The target is a DUF1330 domain-containing protein from Pseudomonadota: MHLIEILLPLRDADGEAFPAEYYDDLAQHLTDKFGGVTSFLRAPAEGRWHGGGATQREDIAVMEVMARSFDREWWAALKNELTAKFRQEELIVRCQMVELL

The starting binder is an antibody Fv: VH: EVQLVESGGGLVQPGKSLKLSCEASGFSFRYFDMHWVRQAPGRGLESVAYILFNGSSKKYADAVKGRFTVSRDNAKNLLFLQMNILKSEDTAMYYCARLDPNSAYWGQGTMVTVSS VL: DIQMTQSPSSLPASLGDRVTINCQASQDVDDLLNWYQQKPGKAPKLLIYYADDLADGVPSRFSGSGSGRDSSFTISSLESEDIGSYYCQQTDRTPYTFGPGTKLEIK

A model of the two together, with the target as the first chain:
């Protein structure tokens, strides 16, 4: 099994919240394709990216998917779409292998 | 309920063009990659074209590269196959398909016959 | 593109037989391999996904196995309704390519 996580900002560079539809649409997309999604708020200790703007110290939304296969092209396309939609330089999408008991 | 309905097939002369359409319903079309698969009479299944869910990537079988173009209109839940410079070997049933690693949905197919 | 082969191309068999169809990929596809049944005049039907998982509503006499480049599909006891063509398909990378098919006939 693959555990895929998408780290999303809650606010733009001006401190304005993104439309709730952005998160709802993504959750629906992942639910339709993978059969489910887990979303939660995570208070960041400190998030820093090379070449990023302001320090990433605000809360983030995390969308989590469990999938048996990992289509890199599909996830790269989704990441690019979200990067543009959330006006980021680069979003974090990460994948790790996990074992279900 | 997932439904895929192809249209636009028919009899056409070699060298001419034809555009196939597929109308999708029962799922969020814009979230899924789509495929065109063909089957010549008495022959096996052949992948023809693939298009990513947002249309940003397309792939083609070697036999149709440069002649066929896949496209999609996610606002209208439509998938298209523009077929140019048709040859007799393009004669086949053409299926619109959603092919996931763990599920598959097929249309009824539309027959394309390329003959003088 | 990943090339797929199948053997045999034609398989005459008797009711009640155990039949096995083999599939090979030109490169490692892990367990990302599906099996389809196609009856004359119909669209293909998914039987097995991820090499060995039964699709919903598929009888337990159908099974699959394998990983890497090699996989197989088995019908434990052939029934008359199983006549048709069978195709393997890799789902490791697009385009998802199909094997050339095996025509299963009652002799």
């Amino acid at each position: 099994m693959h555990l895929i996580e998408i780290l999303l900002p809650l606010r733009d560079a001006d401190g304005e919240a993104f439309p709730a539809e952005y998160y709802d649409d993504l959750a629906q997309h992942l639910t339709d394709k993978f059969g489910g999604v887990t979303s939660f708020l995570r208070a960041p200790a400190e998030g820093r990216w090379h070449g990023g703007g302001a320090t990433q110290r605000e809360d983030i939304a995390v969308m989590e998917v469990m999938a048996r296969s990992f289509d890199r092209e599909w996830w790269a396309a989704l990441k690019n779409e979200l990067t543009a939609k959330f006006r980021q330089e680069e979003l974090i999408v990460r994948c790790q292998m996990v074992e279900l008991l | 309920e997932v439904q895929l309905v192809e249209s636009g097939g028919g009899l056409v002369q070699p060298g001419k063009s034809l555009k196939l359409s597929c109308e999708a319903s029962g799922f969020s079309f814009r979230y899924f990659d789509m495929h065109w698969v063909r089957q010549a009479p008495g022959r096996g299944l052949e992948s023809v074209a693939y298009i990513l869910f947002n249309g940003s990537s397309k792939k083609y079988a070697d036999a149709v590269k440069g002649r066929f173009t896949v496209s999609r209109d996610n606002a209208k839940n439509l998938l298209f196959l523009q077929m140019n410079i048709l040859k007799s070997e393009d004669t086949a049933m053409y299926y619109c398909a959603r092919l996931d690693p763990n599920s598959a949905y097929w249309g009824q197919g539309t027959m394309v016959t390329v003959s003088s | 593109d990943i090339q797929m082969t199948q053997s045999p191309s034609s398989l005459p068999a008797s009711l009640g037989d155990r039949v096995t169809i083999n599939c090979q990929a030109s490169q490692d596809v892990d367990d990302l391999l599906n099996w389809y049944q196609q009856k004359p005049g119909k669209a293909p039907k998914l039987l097995i996904y991820y090499a060995d998982d039964l699709a919903d509503g598929v009888p337990s006499r159908f099974s699959g196995s394998g990983s890497g480049r090699d996989s197989s599909f088995t019908i434990s006891s052939l029934e008359s309704e199983d006549i048709g063509s069978y195709y393997c398909q890799q789902t490791d990378r697009t385009p998802y390519t199909f094997g050339p098919g095996t025509k299963l006939e009652i002799k």

HC and LC mark the binder's heavy and light chains, each numbered sequentially. The target site is largely helical and acidic. One stretch presents Asp25, Gln28, His29, Asp32 and Lys33 to HC CDR1, and another presents Glu73, Trp74, Ala77, Leu78 and Glu81 to HC CDR2. The LC meets a target loop at Arg68 and Ser69. All structures and binding effects here are computed predictions, not experimental findings.

## Design 1: HC Leu52

Swapping HC leucine 52 to isoleucine is predicted to improve binding. Leucine rests against target Trp74 and Ala77, while isoleucine keeps only Trp74. Nearby, HC Asn54 gains a hydrogen bond to target Glu81, so the benefit may come from how the loop settles. This becomes the template, the best design so far and the base for further swaps.

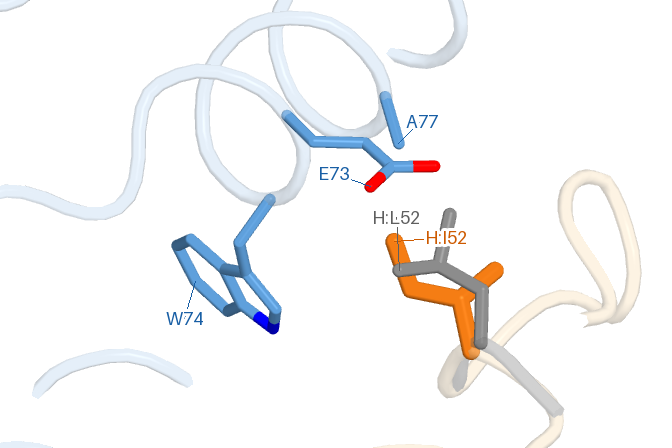
HC leucine 52 (gray) to isoleucine (orange), with target Glu73, Trp74 and Ala77 in blue. Only one of the repeated predictions is pictured each time, with dashes for its possible hydrogen bonds; the description keeps to bonds found in a majority of the models.

## Design 2: HC Phe32

Predicted affinity is lower after swapping HC phenylalanine 32 to isoleucine. Both touch target Asp32, but neighboring HC Tyr31 loses its Asp32 contact and its hydrogen bond to the target Asp25 backbone. New contacts, including a salt bridge from HC Asp33 to target Lys33, apparently fail to compensate.

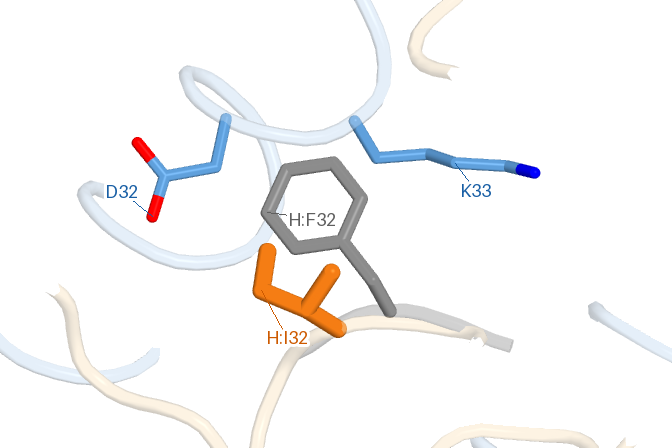
HC phenylalanine 32 to isoleucine, beside target Asp32 and Lys33.

## Design 3: LC Asp31

Changing LC aspartate 31 to glutamate, in CDR1, leaves predicted affinity about the same. Either acid forms a salt bridge with target Arg68, so extra reach seems to add nothing. The template keeps aspartate.

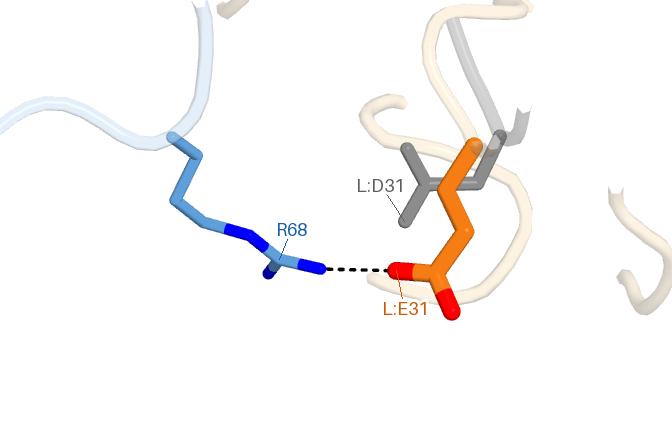
LC aspartate 31 to glutamate, beside target Arg68.

## Design 4: LC Tyr50

LC tyrosine 50 to valine, in CDR2, is disfavored by the calculation. Both residues lie against target Arg68, but a broad aromatic ring probably suits arginine's flat, charged end better than a small branched group.

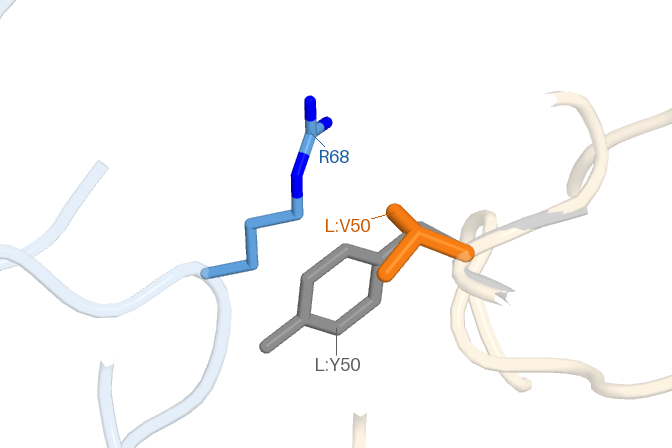
LC tyrosine 50 to valine near target Arg68, with the old binder overlaid on the new pose.

## Design 5: HC Phe53

Swapping HC phenylalanine 53 to lysine gives far lower predicted affinity. The ring sits among target His29, Trp74, Ala77 and Leu78, a largely nonpolar patch that probably accommodates a charge poorly. The lysine design cannot be placed reliably on the target, so its contacts are unknown.

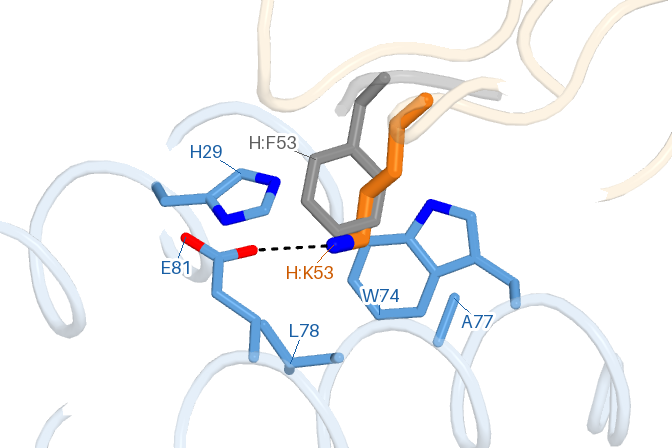
HC phenylalanine 53 to lysine, with target His29, Trp74, Ala77, Leu78 and Glu81.

## Design 6: HC Ser57

HC serine 57 to tryptophan is predicted to impair binding. Serine's hydrogen bond to target Glu73 gives way to simple packing, and HC Lys59 loses its salt bridge to the same glutamate. The bulky ring may crowd that pairing.

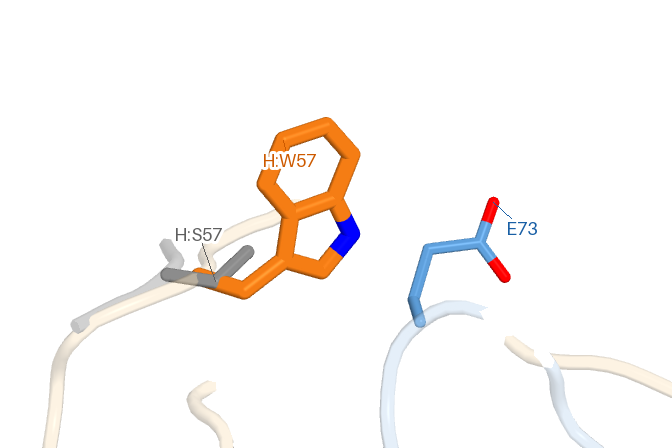
HC serine 57 to tryptophan, beside target Glu73.

## Design 7: HC Ser57, LC Tyr50

The calculation disfavors HC serine 57 to arginine combined with LC tyrosine 50 to aspartate. Arginine touches target Glu73 with neither a salt bridge nor serine's hydrogen bond. Aspartate stays against target Arg68 and adds a salt bridge. Complementary charges seem insufficient here, though neither swap can be blamed alone.

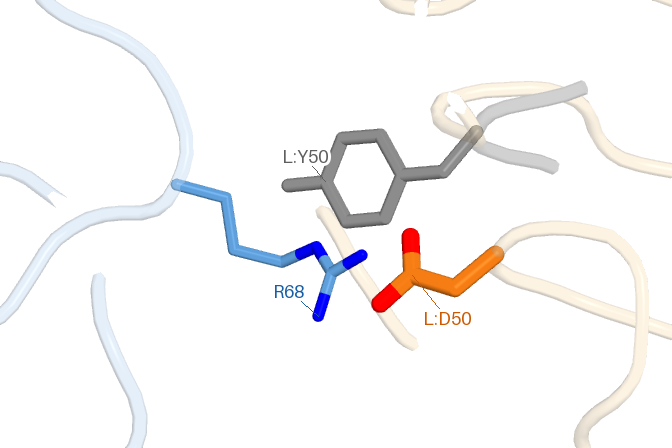
LC tyrosine 50 to aspartate, beside target Arg68.

## Design 8: HC Ile52, LC Tyr50

With HC isoleucine 52 to methionine and LC tyrosine 50 to glutamine, predicted affinity is much lower. Methionine reaches target Glu73 as well as Trp74, and glutamine adds a hydrogen bond to target Arg68. However, HC Tyr31 loses its hold on target Gln28, Asp32 and the Asp25 backbone, which may outweigh those gains.

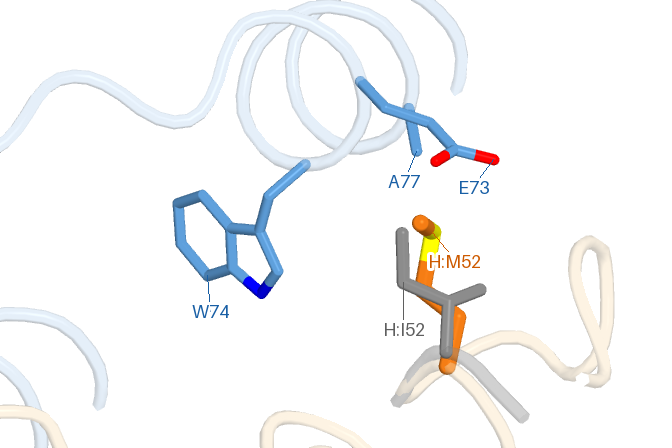
HC isoleucine 52 to methionine, with target Glu73, Trp74 and Ala77.

## Design 9: HC Ser28

HC serine 28 to arginine is favored by the calculation. The template's serine only grazes target Asp32, whereas arginine forms a salt bridge with it and lies against target Gln28, plausibly helped by both length and charge. HC Tyr31 also gains contacts with target Asp25, and HC Phe32 with target Lys33. The swap joins the template.

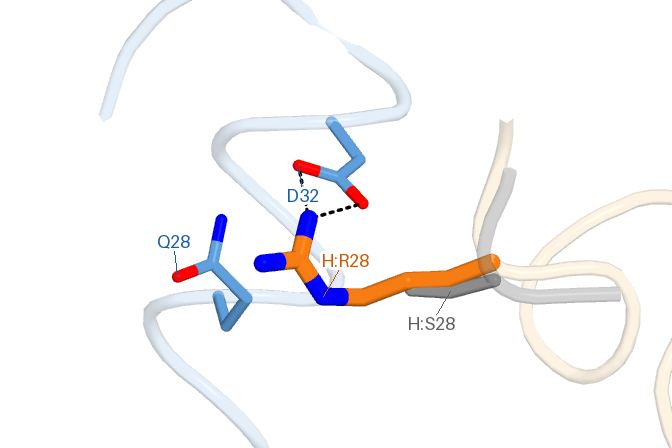
HC serine 28 to arginine, beside target Gln28 and Asp32.

## Design 10: HC Tyr31

Changing HC tyrosine 31 to arginine is predicted to impair binding severely. Arginine forms a salt bridge with target Asp25 but gives up tyrosine's hydrogen bonds there and its packing against target Asp25 and Asp32. HC Phe32 also loses target Lys33. The ring's fit appears to matter more than charge.

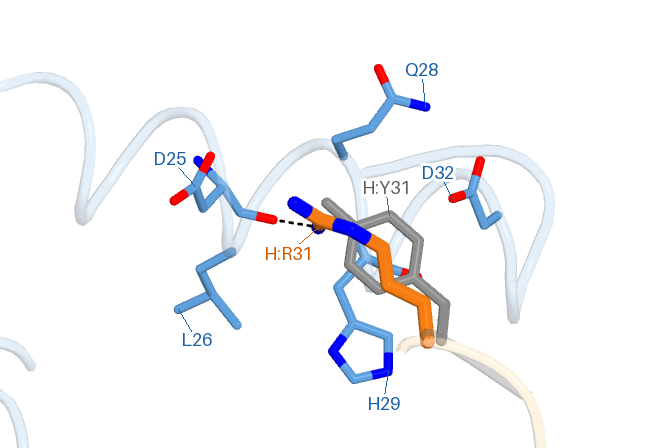
HC tyrosine 31 to arginine, with target Asp25, Gln28, His29 and Asp32.

## Design 11: HC Ser57, HC Asp100

Together, HC serine 57 to leucine and HC aspartate 100 to glutamate give higher predicted affinity. Neither old residue touches the target consistently in the current template. Leucine now rests against target Glu73, while the longer acid reaches from CDR3 to form a salt bridge with target Lys33. Their separate contributions are unresolved, and both enter the template.

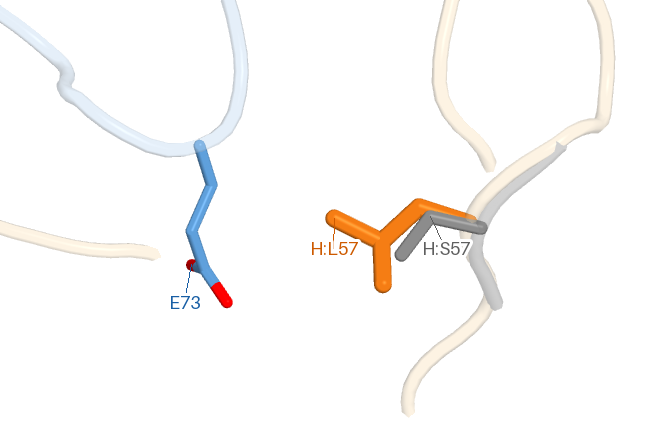
HC serine 57 to leucine, beside target Glu73.

## Design 12: HC Arg28, HC Leu57

HC arginine 28 to threonine with HC leucine 57 to serine makes little difference to predicted binding. The salt bridge to target Asp32 and the packing against target Gln28 and Glu73 disappear, while HC Phe53 gains target Ala77. The contacts do not readily explain this tolerance. The template stands.

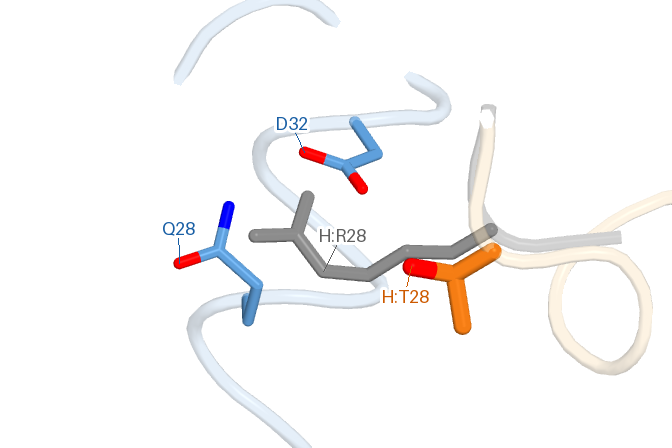
HC arginine 28 to threonine, beside target Gln28 and Asp32.

## Design 13: HC Phe32

The calculation is indifferent to HC phenylalanine 32 to tryptophan. Both rings lie against target Asp32 and Lys33, suggesting that either aromatic serves. Phenylalanine stays.

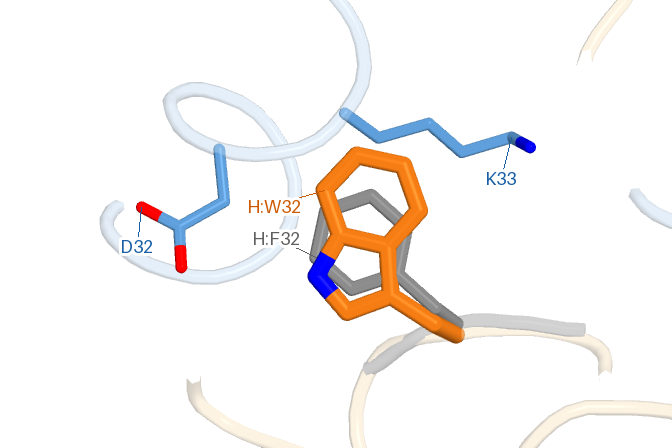
HC phenylalanine 32 to tryptophan, beside target Asp32 and Lys33.

## Design 14: HC Phe53

Predicted affinity is lower for HC phenylalanine 53 to asparagine. The ring covers target His29, Trp74 and Leu78, whereas asparagine merely brushes the first two. A small polar group probably leaves the patch underfilled.

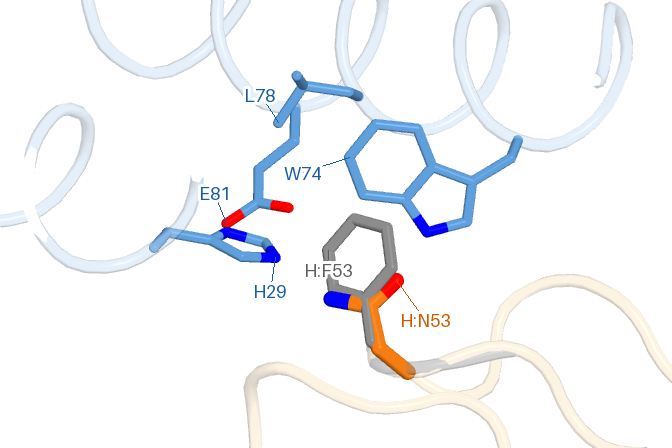
HC phenylalanine 53 to asparagine, with target His29, Trp74, Leu78 and Glu81.

## Design 15: HC Asn54, HC Lys59

HC asparagine 54 to lysine plus HC lysine 59 to arginine is strongly disfavored by the calculation. HC position 54 trades its hydrogen bond to target Glu81 for contact with Ala77, while arginine preserves the salt bridge to target Glu73. HC Arg30 and Tyr31 also lose contacts with target Asp25, suggesting that the pair disturbs more than its own loop.

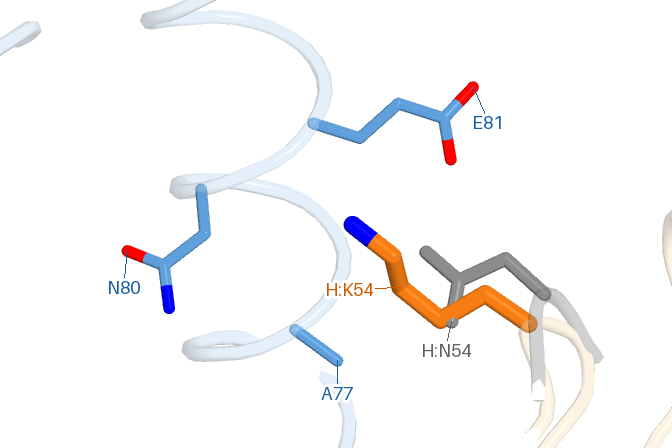
HC asparagine 54 to lysine, with target Ala77, Asn80 and Glu81.

## Design 16: LC Asp31

Swapping LC aspartate 31 to phenylalanine leaves predicted binding essentially unchanged. Packing against target Arg68 replaces the salt bridge, so this charge pair appears dispensable. The template is retained.

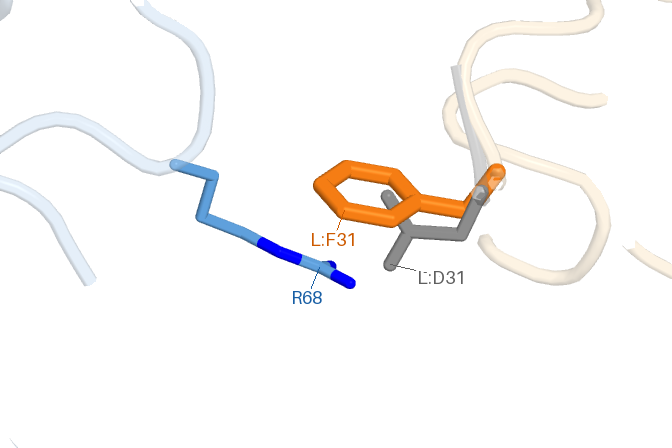
LC aspartate 31 to phenylalanine, beside target Arg68.

## Design 17: HC Arg28, HC Glu100

Predicted affinity holds about level with HC arginine 28 to threonine and HC glutamate 100 to aspartate. Salt bridges to target Asp32 and Lys33 are lost, and HC Phe53 again gains target Ala77. Why the losses cost so little is unclear. Neither swap is kept.

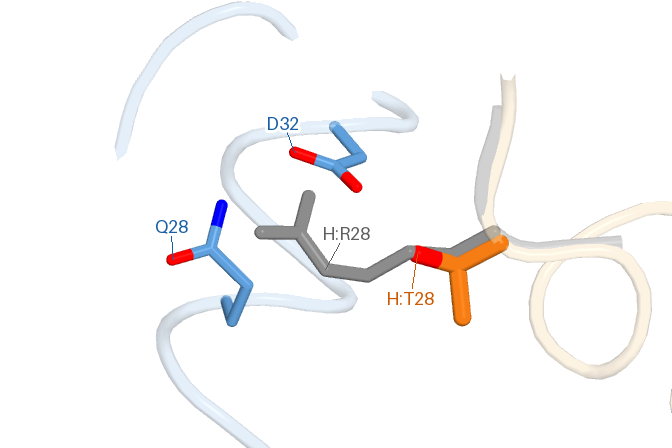
HC arginine 28 to threonine, with target Gln28 and Asp32.

## What the predictions favor

The best overall is design 11: VH: EVQLVESGGGLVQPGKSLKLSCEASGFRFRYFDMHWVRQAPGRGLESVAYIIFNGSLKKYADAVKGRFTVSRDNAKNLLFLQMNILKSEDTAMYYCARLEPNSAYWGQGTMVTVSS VL: DIQMTQSPSSLPASLGDRVTINCQASQDVDDLLNWYQQKPGKAPKLLIYYADDLADGVPSRFSGSGSGRDSSFTISSLESEDIGSYYCQQTDRTPYTFGPGTKLEIK

It differs from the start by HC Arg28, Ile52, Leu57 and Glu100. Its predicted affinity is far higher, and its interface is modelled with confidence.

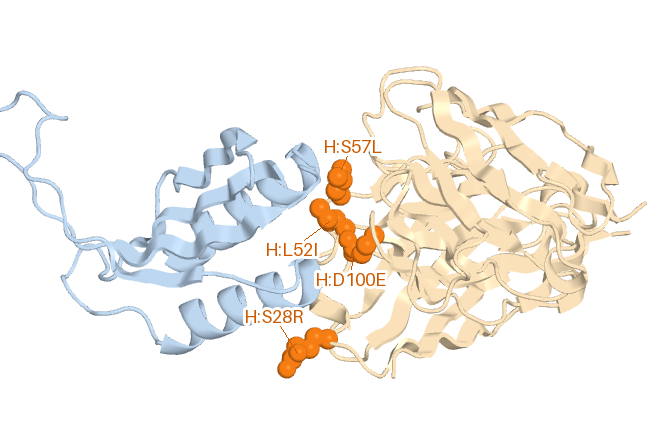
The final complex, with the target pale blue, the binder pale orange and the changed side chains as orange spheres.

The predictions favor an interface carried by aromatic rings: HC Tyr31 along the target helix from Asp25 to Asp32, phenylalanine or tryptophan at HC 32, HC Phe53 on the patch around target Trp74, and LC Tyr50 against target Arg68. Isoleucine is preferred to leucine at HC 52. The best design also keeps HC Asn54 and Lys59 paired with target Glu81 and Glu73, respectively.

There is more latitude elsewhere. HC Arg28 is favored over serine, and HC Leu57 and Glu100 are favored as a pair, yet threonine at HC 28 with either of those two reverted does about as well. LC 31 accepts either acid or phenylalanine.

The calculations argue against tryptophan at HC 57 and against trading the key rings for smaller or charged side chains, even where the replacement offers a salt bridge.